# Side-chain changes in a minibinder against an RNA polymerase sigma subunit

A tyrosine on one of the target's helices offers a binder both an aromatic ring to pack against and a hydroxyl group for hydrogen bonding. Nonpolar and positively charged side chains surround it. The target is an RNA polymerase sigma subunit from Verrucomicrobiota, and the starting design is a 71-residue minibinder that meets it with helices 3 and 4. All structures and outcomes described here come from computation, not from laboratory measurement.

Target sequence: MNHPERKQHNQFLRLYVDNEESLRGYVRSLLPTLEDAREVMQNTAAILWKKFDQLDDPKNFRKWAFGVARFEVLSYRRDKARDRHIFSEELIIQLAGEAEKLSEQKMDEIKALKKCLNKLPEKQRALVSEAYSDQIKINEIAKREGRSAMSVYKVLHRARMALANCVQNTLKTEEGWA

Starting design: MSLLEKLKEAVENGDLELIKELILQIDFENFPGSKEDISNIKEFINEFISSDDPEEKQMYAQFIIFIMEQQ

Here is the predicted structure of the unmutated complex.
């Protein structure tokens, strides 16, 4: 095999360049400062480079890269164990859906969602956080609070509608402030 | 496409007749969720069918999707 390392090197660079801006936006939306995002992005890039030849199918690069970025965000927060008001990174990632479906235009929406989650009343914010945590089911929340499952689902629905409206309004306001 | 993926697409498109067809195809005998999850889905289906409000129908379909996604 002639030049196998050069072929893998060139393949990595093409895949990384194609996804770099989306990865950077994703990481930036999950951390409180640009400096934090830059550090995590550097660590992510280094890991992707070092482990690229362990990737079985290059078609999975985007899914794999976003998985690495997510892990590096979580590790960075654990290492930085400072009391920063980063609203649940796991919640933000789960609410944004699967990472490989995120586009650059979706990054502004994730940023707005993070701000809007902080504006929710405490009980609604707690419900959204618990419902998406995989640690407790809606039926258990309902039992704990002495409510029907239907009423908890309806509260969750209202919280999601309020979040959607807040995100839309935040995107309009931020565009107007530029 | 899985039943869940078809249902999510139908909800996104606002296709209430397709949503109705899909939620009636849920295989409760082989559903991976708890008996409580199944009971909730059945309640939401009944509310979907009996509602005259398209927004309520969408809401109940979204509740069904939420349970199915947690499996």
């Amino acid at each position: 095999m002639n030049h196998p390392e050069r072929k893998q090197h060139n393949q990595f660079l093409r895949l990384y360049v194609d996804n770099e801006e989306s990865l950077r936006g994703y990481v930036r939306s999950l951390l409180p400062t640009l400096e934090d995002a830059r550090e995590v992005m550097q660590n992510t890039a280094a890991i992707l480079w070092k482990k690229f030849d362990q990737l079985d199918d290059p078609k999975n690069f985007r899914k794999w890269a976003f998985g690495v970025a997510r892990f590096e965000v979580l590790s960075y927060r654990r290492d930085k164990a400072r009391d920063r008001h980063i609203f649940s990174e796991e919640l933000i990632i789960q609410l944004a859906g699967e990472a490989e479906k995120l586009s650059e235009q979706k990054m502004d929406e994730i940023k707005a969602l993070k701000k809007c989650l902080n504006k929710l009343p405490e009980k609604q914010r707690a419900l959204v956080s618990e419902a998406y945590s995989d640690q407790i089911k809606i039926n258990e929340i309902a039992k704990r609070e002495g409510r029907s499952a239907m009423s908890v689902y309806k509260v969750l629905h209202r919280a999601r509608m309020a979040l959607a409206n807040c995100v839309q309004n935040t995107l309009k306001t931020e565009e107007g402030w530029a | 496409m899985s039943l869940l993926e078809k249902l999510k697409e139908a909800v996104e498109n606002g296709d209430l007749e397709l949503i109705k067809e899909l939620i009636l195809q849920i295989d409760f005998e082989n559903f991976p969720g708890s008996k409580e999850d199944i009971s909730n889905i059945k309640e939401f289906i009944n509310e979907f069918i009996s509602s005259d409000d398209p927004e309520e129908k969408q809401m109940y379909a979204q509740f069904i999707i939420f349970i199915m996604e947690q499996q």

## Trial 1: I67M

Binder I67, in helix 4, rests against that tyrosine, target Y153. With methionine in its place, the design comes out far behind the start in the prediction. No reliable bound arrangement emerges, so there are no new contacts to inspect. The compact, branched shape of isoleucine may matter here, and I67 stays.

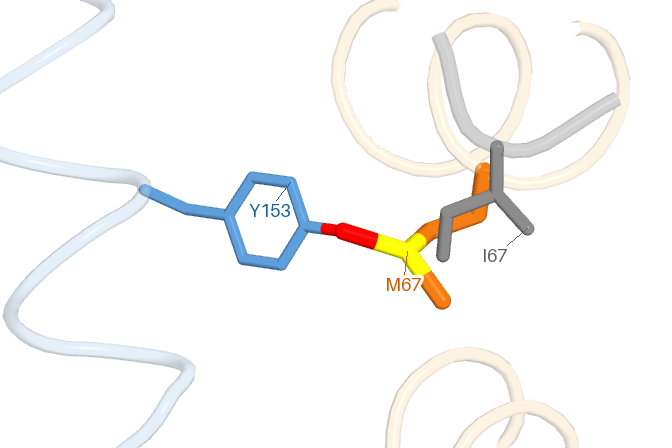
I67M beside target Y153, with the old side chain in gray, the new one in orange and the target in blue. Each close-up shows one of several predicted models, with close polar atoms joined by dashes; only those that persist from model to model count as bonds in the text.

## Trial 2: D37G

Binder D37, in helix 3, forms a salt bridge with target K137. Predicted binding is much weaker with glycine, and the binder cannot be placed with confidence. Glycine removes the charge and tends to loosen helices, and either could explain the loss. The change is dropped.

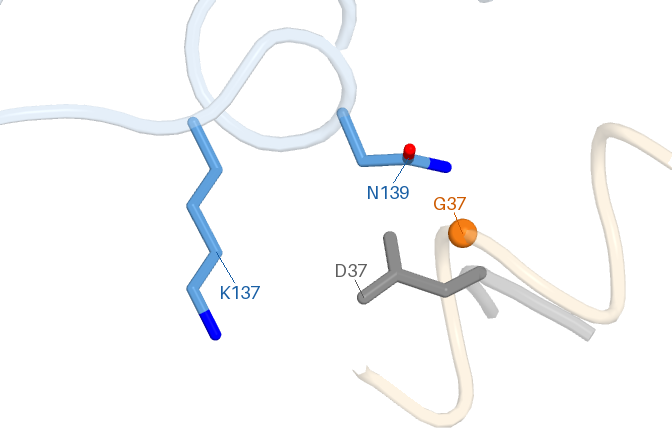
D37G with target K137 and N139.

## Trial 3: E36D

Binder E36, in helix 3, lies against target N139. Shortening it to aspartate has a positive predicted effect, making this the best design so far. D36 still touches N139, while binder E69 now sits near the like-charged target E98. These contacts do not explain the gain.

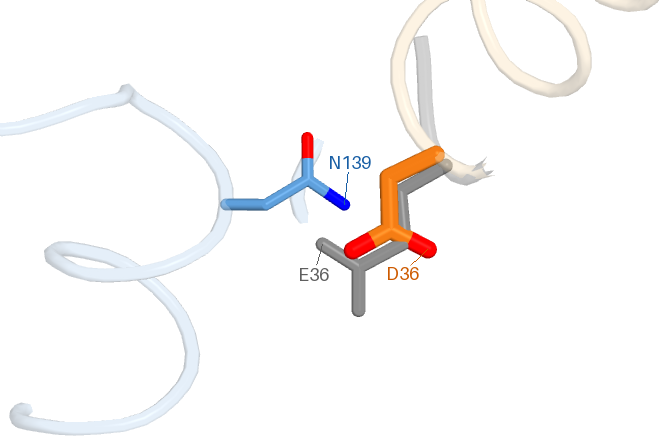
E36D beside target N139.

## Trial 4: D37E and Q62D

Binder D37 pairs with target K137, while Q62, in helix 4, only grazes target H157. The double change comes out ahead in the prediction and is carried forward. E37 keeps the salt bridge, D62 has no steady partner in this model, and binder E69 is no longer close to target E98. A longer reach toward K137 may help, as may added negative charge near a basic surface, but the two changes are not tested separately.

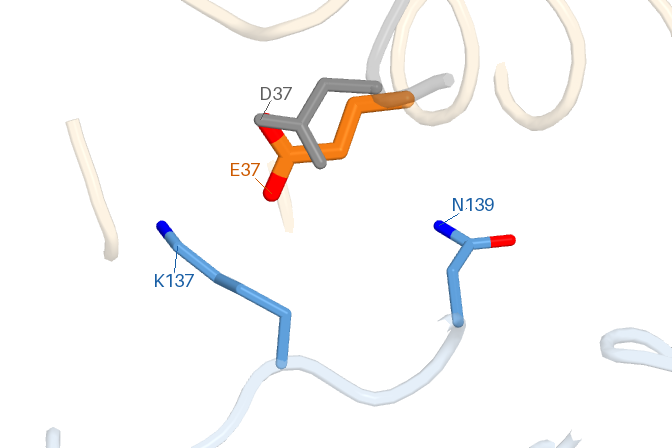
D37E with target K137 and N139.

## Trial 5: F63L

Binder F63, in helix 4, spreads its ring across target Y153, K154 and H157. Leucine leaves predicted binding about the same and is not adopted. L63 touches only Y153. Binder N40 gains contact with target Y153 and binder D62 with target H157, whereas binder F66 and Q70 lose contacts around target A131. These gains and losses plausibly cancel.

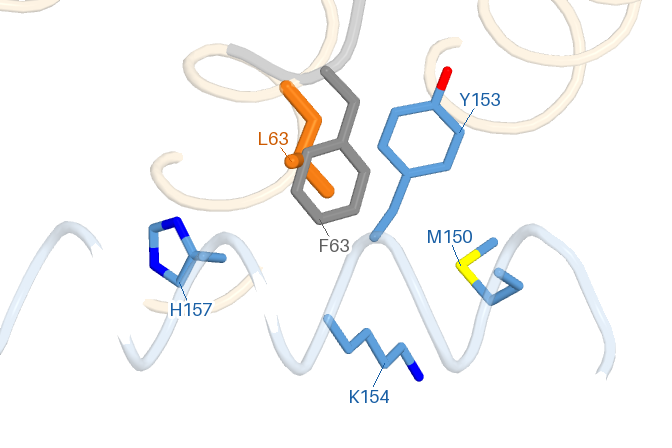
F63L among target M150, Y153, K154 and H157.

## Trial 6: E12A, F28L and Q70R

Binder E12, in helix 1, and F28, in a loop, have no lasting contact with the target. Q70, in helix 4, hydrogen-bonds to the backbone of target A131. The predicted effect of the three changes is positive, and all are kept.

R70 retains the backbone bond and adds a salt bridge to target D134, while binder E37 settles against target K137. A12 and L28 remain off the interface. The new charge pair is a plausible cause, although this trial cannot assign the credit.

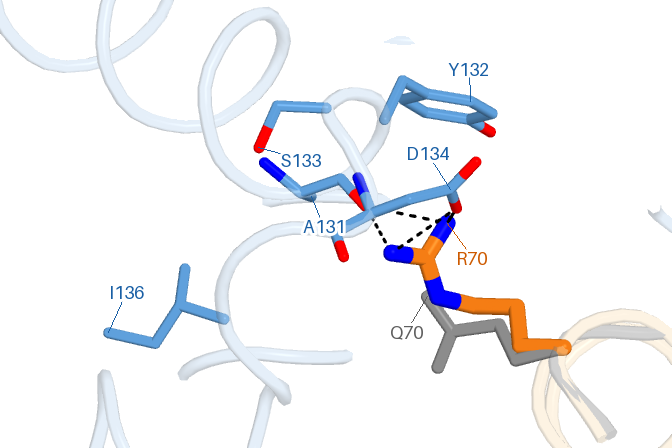
Q70R near target A131, Y132 and D134, with the old binder laid onto the new pose.

## Trial 7: I67M

In the best design so far, binder I67 still leans on target Y153. Methionine in this setting makes predicted binding much weaker, so isoleucine stays. M67 does reach Y153, but binder D36 and E37 lose their packing against target N139 and K137, while new contacts form along helix 4. The longer side chain may shift how the binder sits, which suggests that being nonpolar is not enough here.

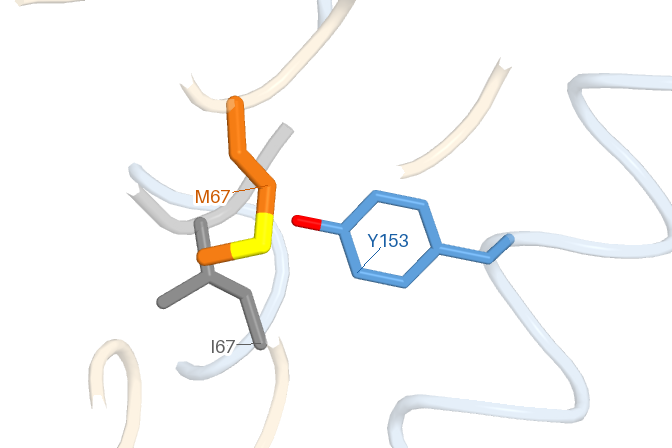
I67M next to target Y153.

## Trial 8: R70H

Binder R70 bonds to the backbone of target A131 and pairs with target D134. The histidine variant comes out level in the prediction, and arginine is retained. H70 instead lies against target Y132 and makes a backbone hydrogen bond with target K137. These contacts may compensate, so the D134 salt bridge appears replaceable.

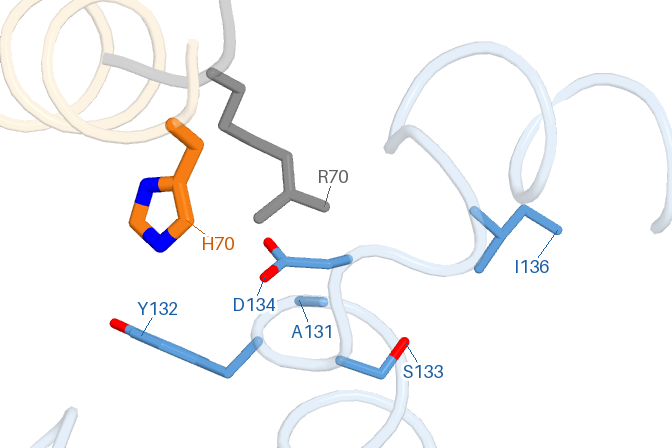
R70H with target A131, Y132, S133, D134 and I136.

## Trial 9: E69N

Binder E69, in helix 4, has no steady partner on the target. The predicted effect of asparagine is neutral, and the change is not kept. N69 also makes no lasting contact, which probably explains why removing the charge matters little.

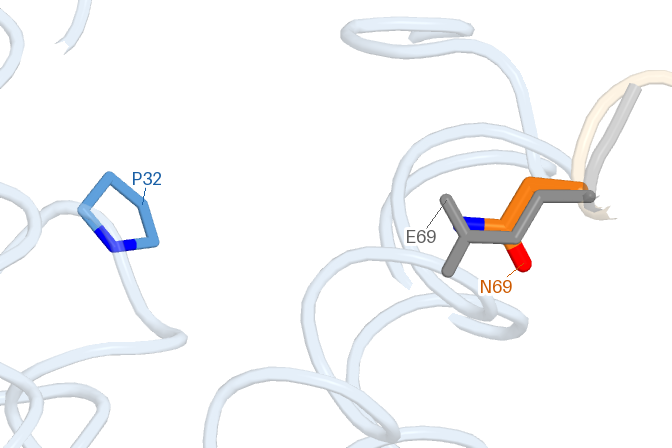
E69N with target P32.

## Trial 10: I67E

This change puts a carboxylate where binder I67 meets target Y153. The design comes out behind in the prediction and is set aside. Both E67 and binder N40 now touch Y153 and hydrogen-bond to it. Those bonds may repay only part of the cost of shielding a charge from water and losing isoleucine's fit.

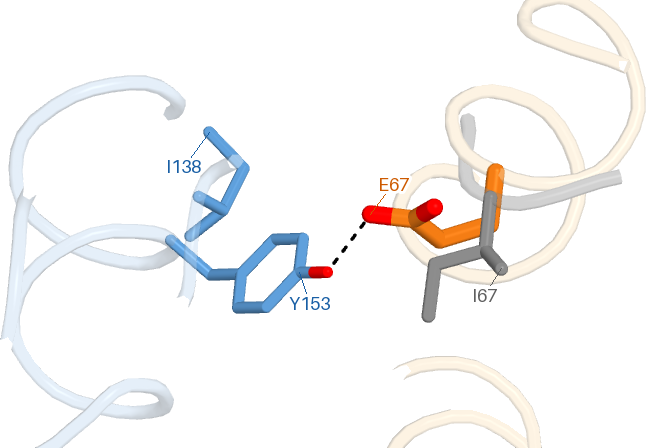
I67E with target I138 and Y153.

## Trial 11: F44W

Binder F44, in helix 3, sits against target M150 and Y153. Predicted binding is weaker with tryptophan, so phenylalanine remains. W44 reaches the same partners, but neighbouring binder E43 loses contact with M150. The larger ring may crowd a space that phenylalanine already fills.

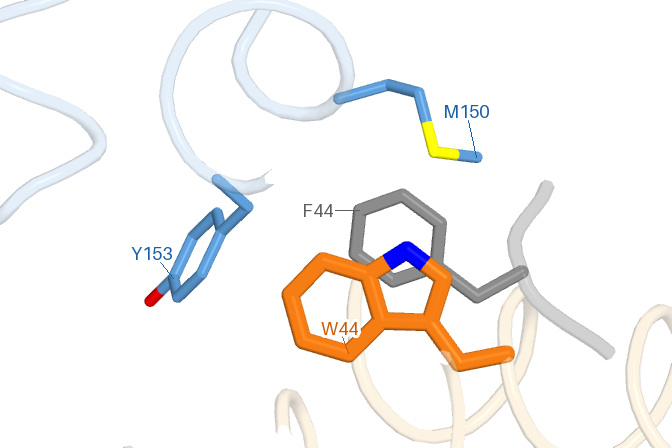
F44W against target M150 and Y153.

## Trial 12: F63M

Methionine replaces binder F63, whose ring touches target Y153, K154 and H157. The design comes out ahead in the prediction and becomes the best design so far.

M63 itself contacts only Y153, but binder N40 now also meets Y153, and binder M59 and Y60 close onto target K154. A slimmer, flexible side chain may let its neighbours approach. Leucine also removes the ring yet brings no gain, so methionine's reach or flexibility probably matters too.

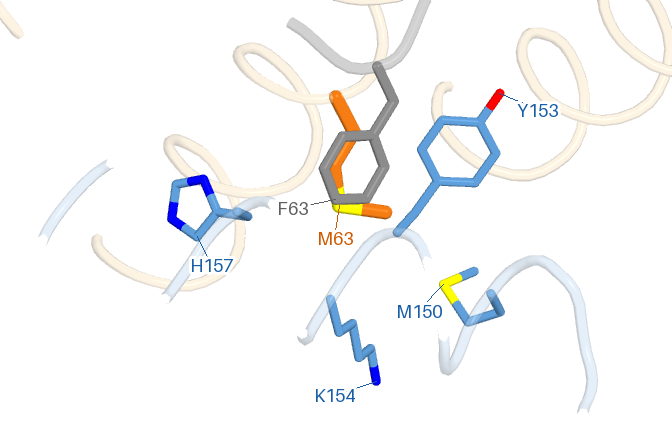
F63M among target M150, Y153, K154 and H157.

## Trial 13: F66E

Binder F66, in helix 4, nestles among target Y132, I138, Y153, L156 and R160. The predicted effect of glutamate is strongly negative, and the change is discarded.

E66 hydrogen-bonds to Y132 and forms a salt bridge with R160, but no longer touches I138 or L156. Binder D62 also loses the bonds to target H157 and R160 that it makes in the best design so far. The new salt bridge thus seems merely to displace another, while a largely nonpolar pocket goes underfilled.

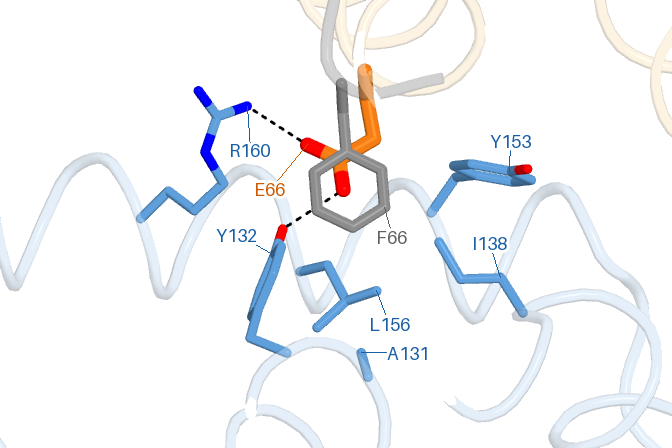
F66E among target Y132, I138, Y153, L156 and R160.

## Trial 14: Q58L

Binder Q58 lies in helix 4 without steadily touching the target. Predicted binding is essentially unchanged with leucine, and glutamine stays. L58 finds no partner either, so its nonpolar surface apparently adds nothing to the interface.

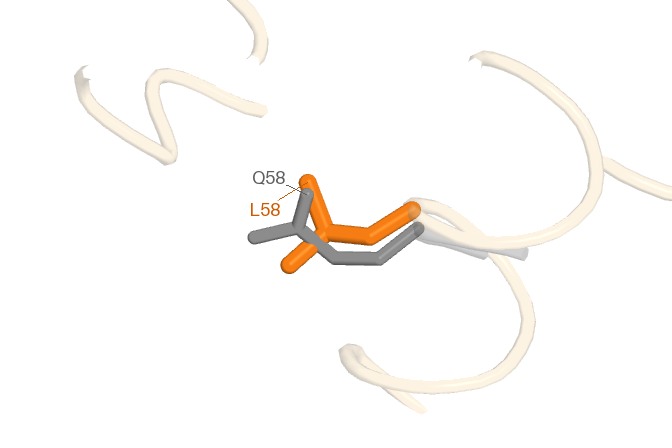
Q58L, with no target residue near enough to draw.

## Trial 15: G14K, N46S and Q58L

Binder G14 is in a loop, N46 in helix 3 and Q58 in helix 4, all without lasting target contacts. The triple change comes out level in the prediction and is not carried forward. None of the new side chains engages the target, consistent with these positions lying outside the interface.

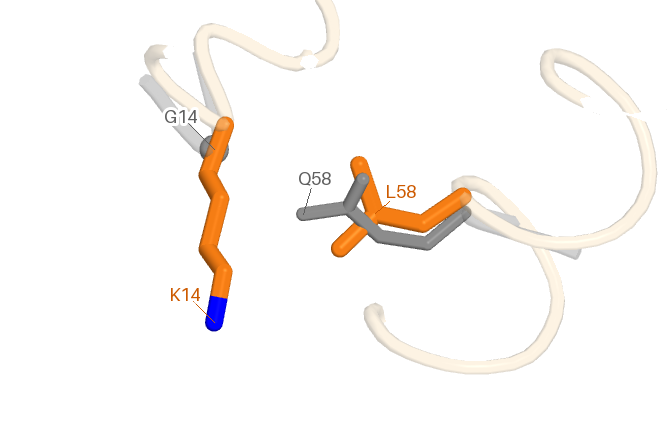
G14K and Q58L, with no target residue close enough to show.

## Trial 16: N40D, F44L and F66Y

Binder N40, in helix 3, hydrogen-bonds to target N139 and touches target Y153. Binder F44 covers target M150 and Y153, and F66 fills the pocket that includes target I138 and L156. Together the changes make predicted binding much weaker, and none is kept.

D40 bonds to both N139 and Y153, L44 loses Y153, and Y66 bonds to the backbone of target A131 but leaves target R160. Binder Y60 also parts from target M150 and K154. Lost packing may outweigh the added hydrogen bonds, though no single change can be blamed.

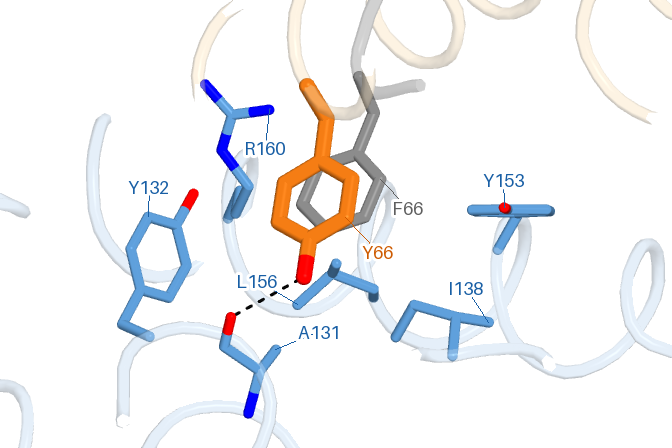
F66Y among target A131, Y132, I138, Y153, L156 and R160.

## Trial 17: N40V and R70N

Binder N40 contacts target N139 and Y153, and in the best design so far R70 rests on target Y132. This pair of changes comes out far behind in the prediction and is dropped.

V40 still touches Y153 but cannot make the side-chain hydrogen bond to N139, and N70 only brushes target K137. Binder Y60 and F66 lose packing as well. Weakened anchoring on both helices is a likely reason, with each change's share unknown.

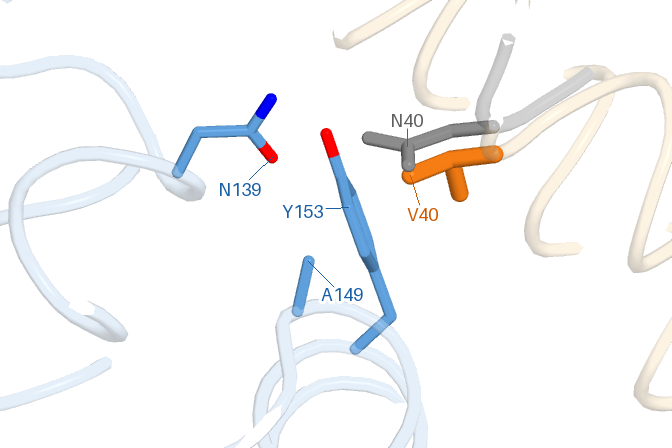
N40V with target N139, A149 and Y153.

## The final design: E12A, F28L, E36D, D37E, Q62D, F63M and Q70R

The overall best is the design from trial 12. It comes out far ahead of the start in the prediction, and its interface is modelled with confidence.

Final sequence: MSLLEKLKEAVANGDLELIKELILQIDLENFPGSKDEISNIKEFINEFISSDDPEEKQMYADMIIFIMERQ

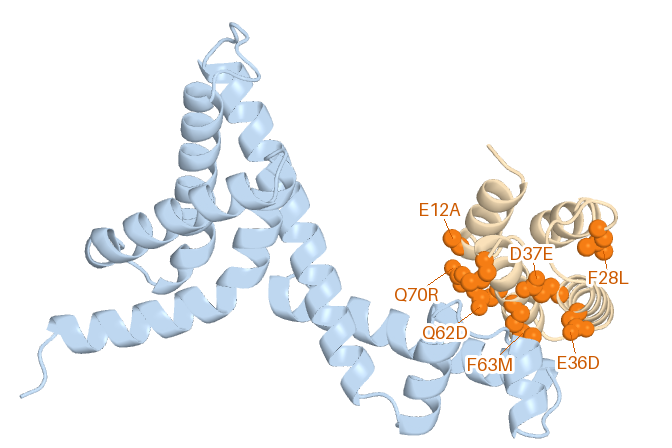
The whole final complex, with the target in pale blue, the binder in pale orange and side chains that differ from the start as orange spheres.

## What this target wants from a binder

The predictions favor a closely fitted nonpolar cluster around target Y153, built from binder F44, M63, F66 and I67. Shape counts alongside chemistry: phenylalanine is preferred to tryptophan at 44, methionine to phenylalanine or leucine at 63, and isoleucine to methionine or glutamate at 67. F66 extends the cluster toward target Y132, I138 and L156, while binder E43, M59 and Y60 cover the stretch formed by target M150, K154 and H157.

Around this core, the favored design has polar partners for the target's polar and basic residues. Binder E37 pairs with target K137, binder D62 with target H157 and R160, and binder D36 and N40 meet target N139. Arginine and histidine serve about equally at binder position 70. The support for E37, N40 and D62 specifically is less direct, because it comes from combined changes.

The predictions disfavor glycine at binder position 37, extra bulk at 44, and acidic side chains at 66 or 67, even where these add hydrogen bonds. Trials confined to positions off the interface leave predicted binding about the same.